Tuning a minibinder against a Tumebacillus acetyltransferase

The starting design was a 66-residue minibinder with three helices, set against a GNAT family N-acetyltransferase from Tumebacillus. Its first two helices lay across a helix near the target's N-terminus and reached into a neighboring acidic loop, while its third helix and short tail made fewer contacts. Nothing was tested at the bench, so all structures and effects on binding described here are computed predictions.

Target: MAIRTEQITTEEQYGLALEIRMIVFVQEQNVPSEIEVDEYENEAIHVLAYDEAGRPVATGRIRPYTDGAGKMERIAVRKEGRGKGYGAAIMHKLEEIGREQGFVKFILEAQTHAETFYEKLGYANISDEPFLDAGIWHVRMVKQA

Starting binder: SEEEDAEVAAKYLAKAAKLLDEYVEAREGGKSKKEVLKAFRKLKKHLKEARKNKKVARFLRRYKRQ

Computed backbone of the complex, before any changes:
Amino acid sequence: MAIRTEQITTEEQYGLALEIRMIVFVQEQNVPSEIEVDEYENEAIHVLAYDEAGRPVATGRIRPYTDGAGKMERIAVRKEGRGKGYGAAIMHKLEEIGREQGFVKFILEAQTHAETFYEKLGYANISDEPFLDAGIWHVRMVKQA
Amino acid sequence: SEEEDAEVAAKYLAKAAKLLDEYVEAREGGKSKKEVLKAFRKLKKHLKEARKNKKVARFLRRYKRQ
Repeated sequence: MAIRTEQITTEEQYGLALEIRMIVFVQEQNVPSEIEVDEYENEAIHVLAYDEAGRPVATGRIRPYTDGAGKMERIAVRKEGRGKGYGAAIMHKLEEIGREQGFVKFILEAQTHAETFYEKLGYANISDEPFLDAGIWHVRMVKQA
Repeated sequence: SEEEDAEVAAKYLAKAAKLLDEYVEAREGGKSKKEVLKAFRKLKKHLKEARKNKKVARFLRRYKRQ
């Protein structure tokens, strides 16, 4: 069955996404900065992915960045949904939205353990070397739209 | 101090966890949509306050700059 994804348009949907972010980033990874409702939250377009039972299992957002890019942020998949394509589904949906918005490329800062996941989706590491963010090593990755 | 900032940040995160639990309990416990949204808005408001709390912001910036 195709994975259901949707753009968030209601406060109820946004609440589901924020719950996933808190579980994944705070409780599991101890990266509390990723749950912040920052100044880009209203500007960003948010998405959800659901499992076969209709439970929300993954989320992410895209916002305008520099040089015509869309920046992918807050990508989170619940533990029970990992390895089942939900992360890829979120990324495909965000890329679709980003093309509709006219972004010419997509940029993200991946935790190094997730680099291979993004490479399989067509992203290329453009960092000379990894950098620390919130105590976790990251690389910047780019894909042309 | 770093210890004071860490203590404030821990309190901030503990309250965020409590508010999340309350929101999830309301949503799964059959409360009205209005009551569920009210619980969620409390959580969202608390999470937005991170930008305004200097000790929390300082701790998170110090943590990020490693």

Binder residues L20, Y23, F40 and L43 covered a patch formed by target Y14, G15, L18, E19 and M22. Beside it, binder R27 and R41 formed salt bridges with target E19 and E11, respectively. Each variant was made from the best design so far, called the template, and compared with it. All substitutions were in the binder.

F40->A cut back a helix 2 ring that had rested against target Y14, G15 and L18. It was predicted to be strongly deleterious, and the starting design remained the template. The variant could not be placed reliably on the target. A methyl group fills little of a phenylalanine's space, so lost nonpolar packing was the likely cause.

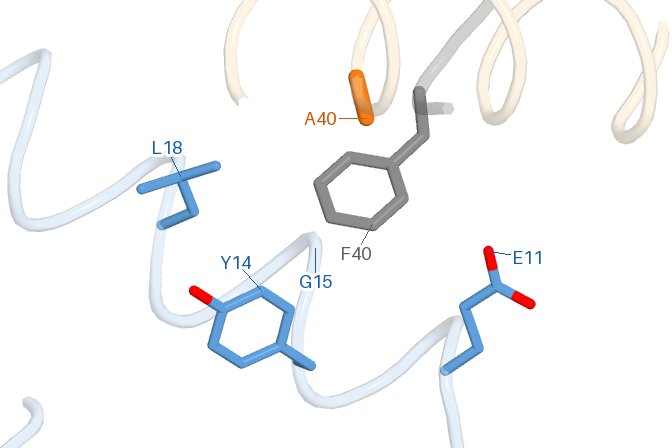
F40->A beside target E11, Y14, G15 and L18, with the old side chain in gray, the new one in orange and target residues in blue. Only one of the repeated predictions is pictured each time, with dashes for its possible hydrogen bonds; the description keeps to bonds found in a majority of the models.

K44->L, one turn along the same helix, replaced a lysine that leaned on target Y14. The variant was superior by the score and became the template. Leucine kept that contact and also reached target V37, suggesting that a branched hydrocarbon suited the space better than a flexible, charged chain. Elsewhere, binder R51 gained a salt bridge to target E36, while binder L13 lost touch with target P32.

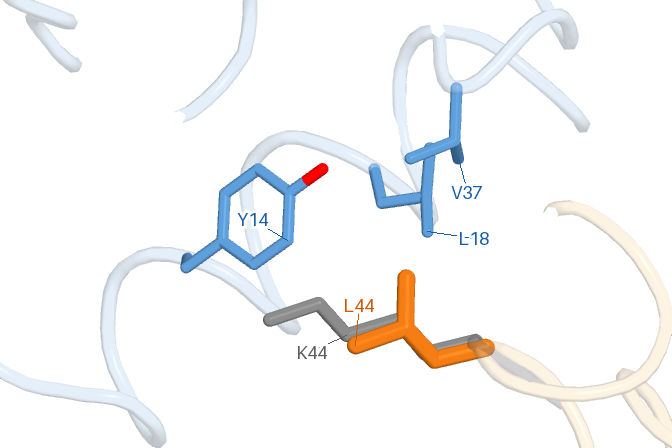
K44->L with target Y14, L18 and V37.

L20->F put an aromatic ring in helix 1, where leucine had touched target E19 and M22. The change was predicted to be strongly beneficial, and it joined K44->L in the template. Phenylalanine retained both neighbors and extended to target I23, probably covering this stretch of helix more fully. The binder also shifted, bringing its L13 against target P32 and E34 and letting its Y23 hydrogen-bond to the backbone of target G15, at the cost of some helix 2 contacts. The gain may have come from both the ring and the new seating.

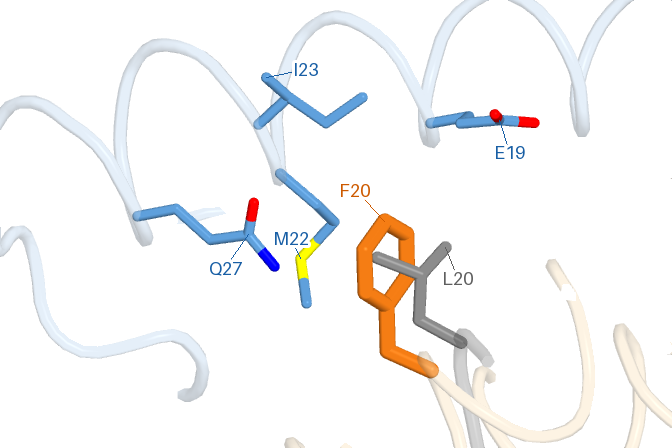
L20->F with target E19, M22, I23 and Q27.

K64->R exchanged one positive residue for another in the tail, where lysine only grazed target D133 and A134. By the score, the variant was far inferior. Arginine formed a salt bridge with target D133, but the binder moved, separating its L13 from target P32 and E34 and its V24 from target E19. The new ion pair apparently did not make up for the packing lost along helix 1.

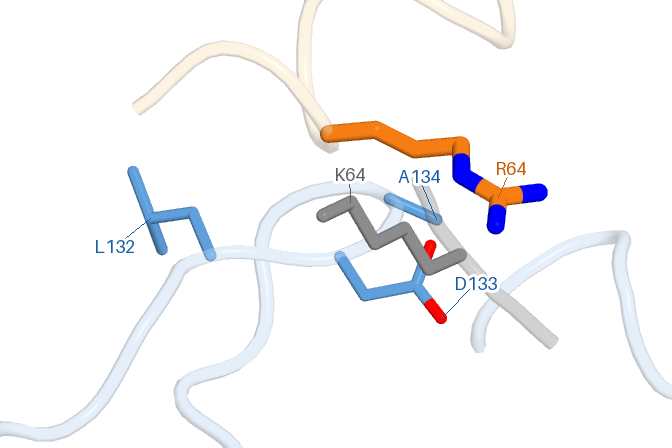
K64->R with target L132, D133 and A134, the old binder overlaid on the new pose.

Q66->N shortened the C-terminal residue, which had no consistent partner on the target. The prediction was neutral, so glutamine stayed. Asparagine lay against target E109 and D133, with hydrogen bonds from its own backbone to target R74 and D133 and further bonding to the backbone of target E109. These contacts brought no clear advantage, perhaps because fixing a mobile chain end carries a cost.

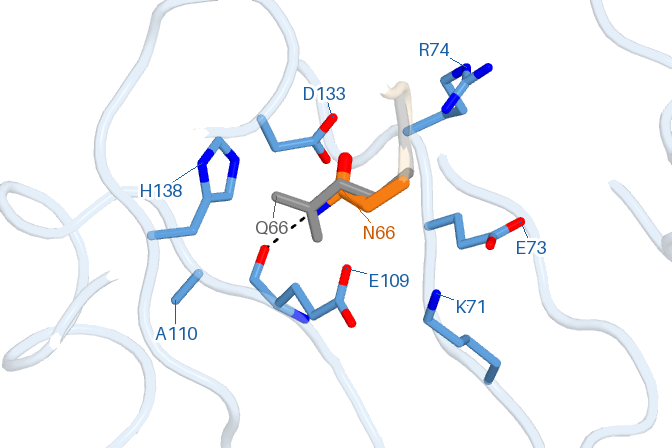
Q66->N among target residues including R74, E109 and D133.

F40->L placed an aliphatic side chain where the ring now met target E11, Y14, G15 and L18. This was predicted to be deleterious. The binder shifted, and leucine held on to target E11 and G15 but not Y14 or L18. Together with the alanine result, this suggested that the position needed the breadth of a ring as well as hydrophobicity. Glycine leaves a shallow spot on a helix that a flat side chain can cover well.

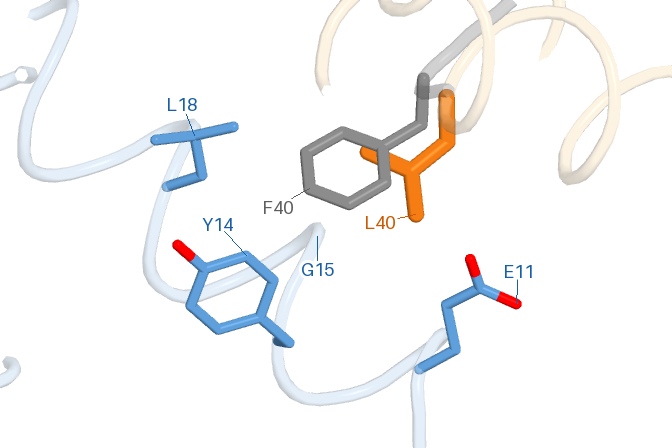
F40->L with target E11, Y14, G15 and L18.

R27->N introduced a short, neutral amide in helix 1, where arginine had lain against target L16 and paired with target E19. The variant was far inferior by the score, and no dependable binding arrangement emerged. Asparagine has neither arginine's reach nor its charge, so it probably could not replace either interaction.

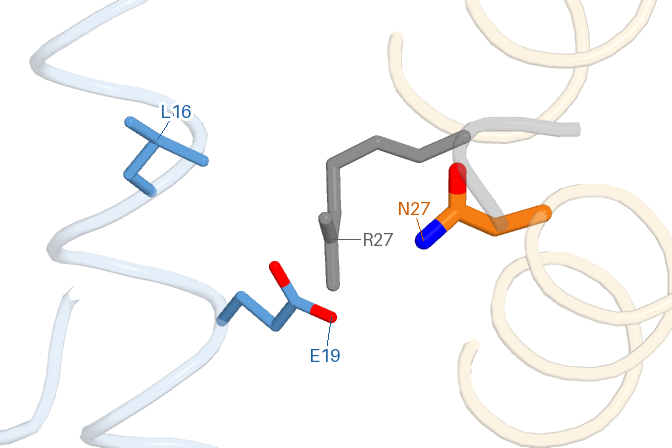
R27->N with target L16 and E19.

L13->I moved the branch point of a helix 1 residue that contacted target P32 and E34 and hydrogen-bonded to the latter through its own backbone. It was predicted to be neutral and was not kept. Isoleucine only brushed those residues, while binder L47 picked up a contact with target E34. Leucine's exact shape seemed to matter little here.

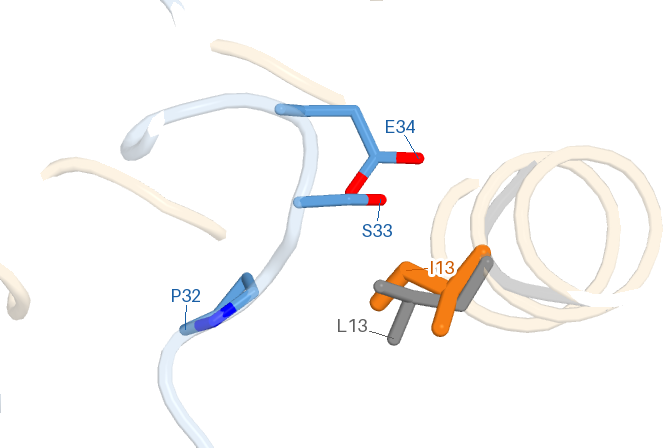
L13->I with target P32, S33 and E34.

A9->V enlarged a residue earlier in helix 1 that made no regular contact with the target. The variant was level with the template by the score, and alanine was retained. Valine found no partner either, as might be expected of a position outside the interface.

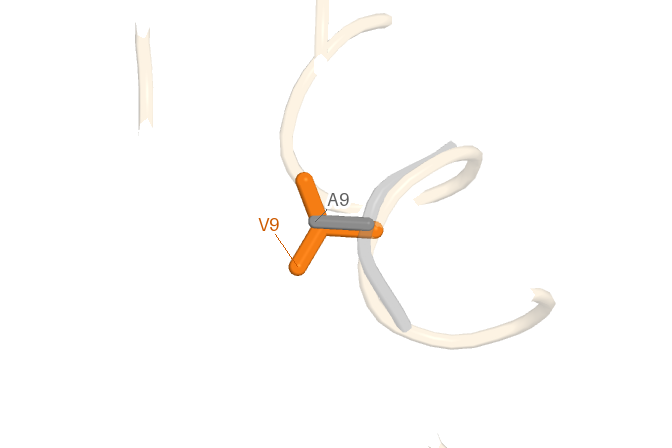
A9->V, with no target residue near enough to be drawn.

R65->N removed a positive charge from the tail, at a residue with no stable target contact in the template. It was predicted to be strongly deleterious. Asparagine was no more engaged, but the binder shifted, its L13 leaving target P32 and E34 and its F20 leaving target I23. The contacts at position 65 itself did not explain the result.

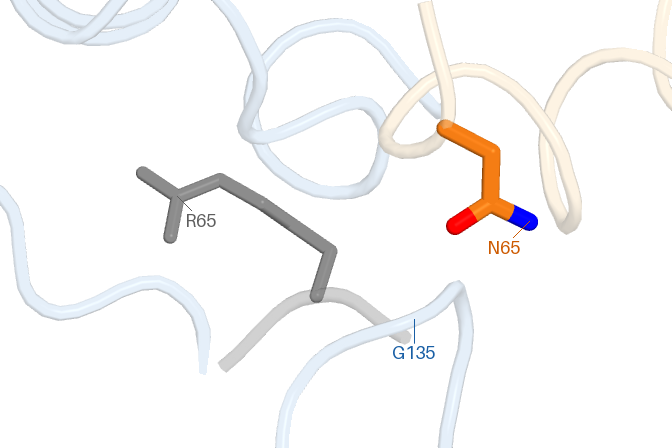
R65->N near target G135, the old binder overlaid on the new pose.

R27->D reversed the charge of the arginine that touched target L16 and bridged to target E19. The score put this variant far below the template, and its placement on the target was uncertain. Aspartate would be expected to repel target E19. Since neutral asparagine had also fared badly, however, loss of the long, positive side chain was the simpler explanation for both.

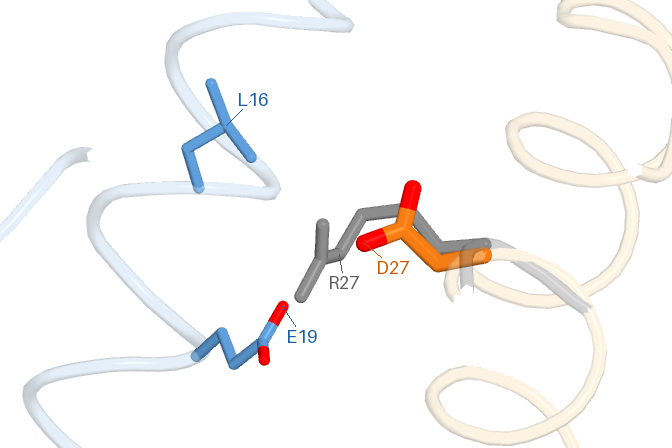
R27->D with target L16 and E19, the variant overlaid on the earlier design's pose.

Y63->L replaced a ring at the start of the tail that nestled among target P32, I35 and A134. The predicted effect was strongly deleterious. Leucine made no lasting target contact, and the binder moved, losing the packing of its L13 and V24. Tyrosine had spanned separate target loops, and its size may have helped hold the whole binder in position.

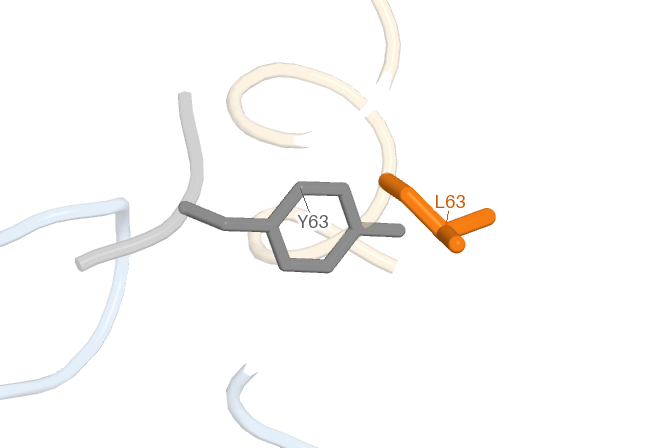
Y63->L, the old binder overlaid on the new pose, with no target residue near enough to be drawn.

R65->I put a branched, nonpolar residue in place of the tail arginine that lacked a settled partner. This variant was far inferior by the score. Isoleucine only skimmed target N30 and I136. As the binder shifted, helix 2 regained some earlier contacts but binder L13 and V24 lost theirs, an exchange that appeared unfavorable.

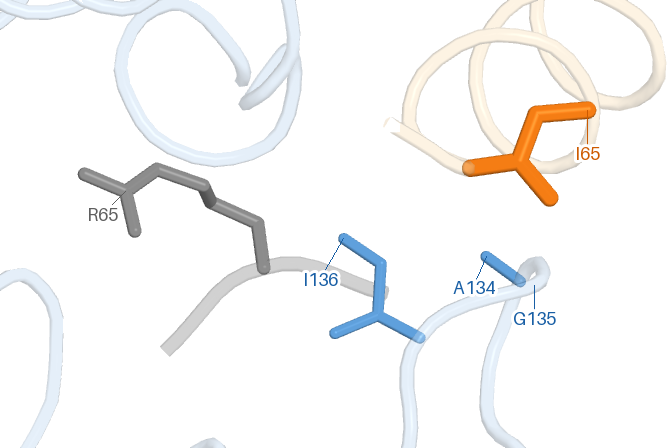
R65->I with target A134, G135 and I136, the old binder overlaid on the new pose.

R65->Y gave the same unanchored position a large aromatic side chain. It too was predicted to be strongly deleterious. Tyrosine found no regular partner, while binder Y23 lost contact with target E19 and binder R51 lost a salt bridge to target E39. Every replacement at position 65 had removed a positive charge, so attraction to the acidic target may have mattered, although the template's contacts did not establish this.

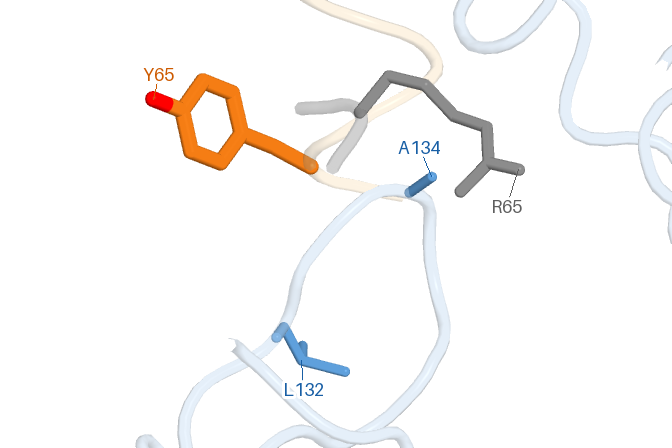
R65->Y with target L132 and A134, the old binder overlaid on the new pose.

Y23->R changed a helix 1 tyrosine that lay over target G15 and E19 and hydrogen-bonded to the glycine's backbone. The variant was inferior by the score. Arginine preserved both interactions with target G15 and formed a salt bridge to target E19, but binder L44 lost contact with target Y14. The ring probably covered this surface better, and target E19 already had a charged partner in binder R27.

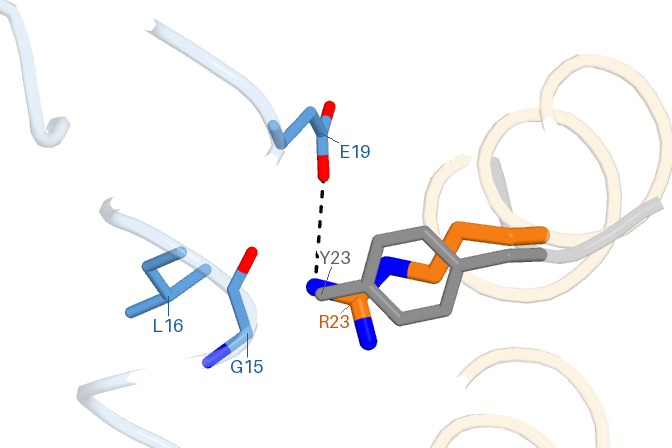
Y23->R with target G15, L16 and E19.

L37->E placed an acid in helix 2, where leucine had rested on target E11. It was predicted to be deleterious. The new carboxylate sat close to that of target E11, and binder K33 lost its salt bridge with target E12. Repulsion between like charges was the likely cause.

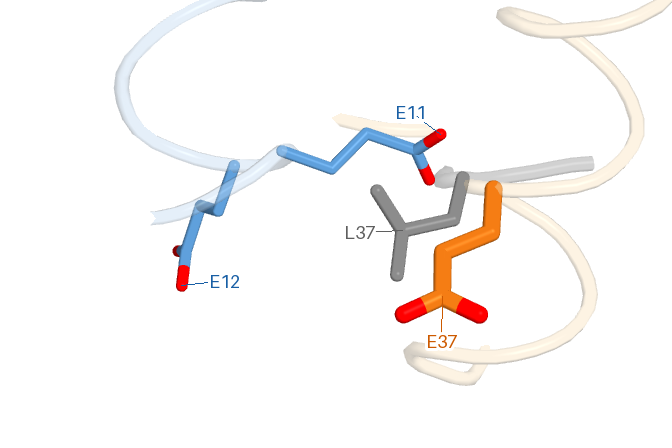
L37->E with target E11 and E12.

L13->R brought a long, positive side chain to the site where leucine met target P32 and E34. The variant was superior by the score and became the template. Arginine still lay against both residues, and a salt bridge to target E34 took the place of the backbone hydrogen bond. Binder Q66 also gained contact with target D133. Arginine's hydrocarbon stem probably did leucine's job while its tip matched the acidic loop, something isoleucine could not offer.

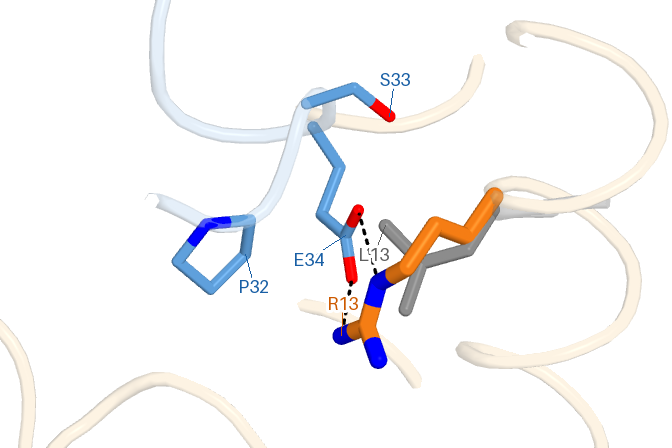
L13->R with target P32, S33 and E34.

The best design overall carried L13->R + L20->F + K44->L. It was far superior to the start by the score, and its interface was predicted with confidence.

Final binder: SEEEDAEVAAKYRAKAAKLFDEYVEAREGGKSKKEVLKAFRKLLKHLKEARKNKKVARFLRRYKRQ

In this complex the tail lay along the target. Binder R65 touched target I35 and R74 and formed a salt bridge with target E36. That offered a possible reason for its earlier sensitivity, although it also put the arginine near the like charge of target R74.

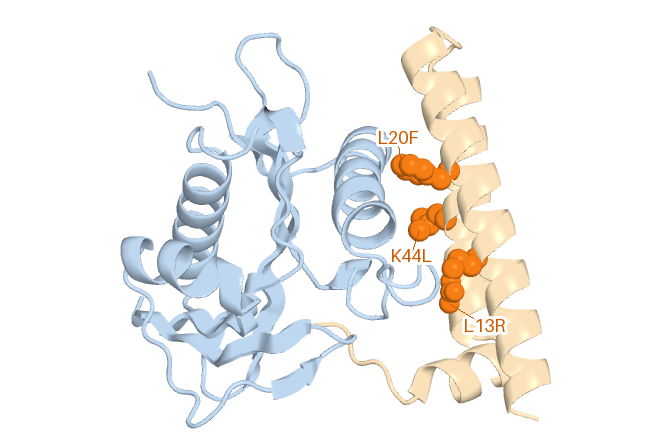
The whole final complex, with the target in pale blue, the binder in pale orange and the side chains that differ from the start as orange spheres.

Taken together, the predictions favored aromatic cover for the target helix, with binder F40 over target Y14, G15 and L18, binder Y23 over target G15 and E19, and binder F20 reaching target M22 and I23. Leucine at binder position 44 extended this packing to target V37. Around that center they favored long, positive side chains, with binder R27 facing target E19 and binder R13 facing target E34. In the tail, they preferred to keep binder Y63, K64 and R65.

The predictions argued against shrinking the rings at binder positions 40 and 63, shortening binder R27, or placing an acid opposite target E11. Conservative changes at binder positions 9, 13 and 66 made little difference. A new salt bridge was not enough by itself, as arginine at binder positions 23 and 64 showed. It was favored where the packing already in place survived.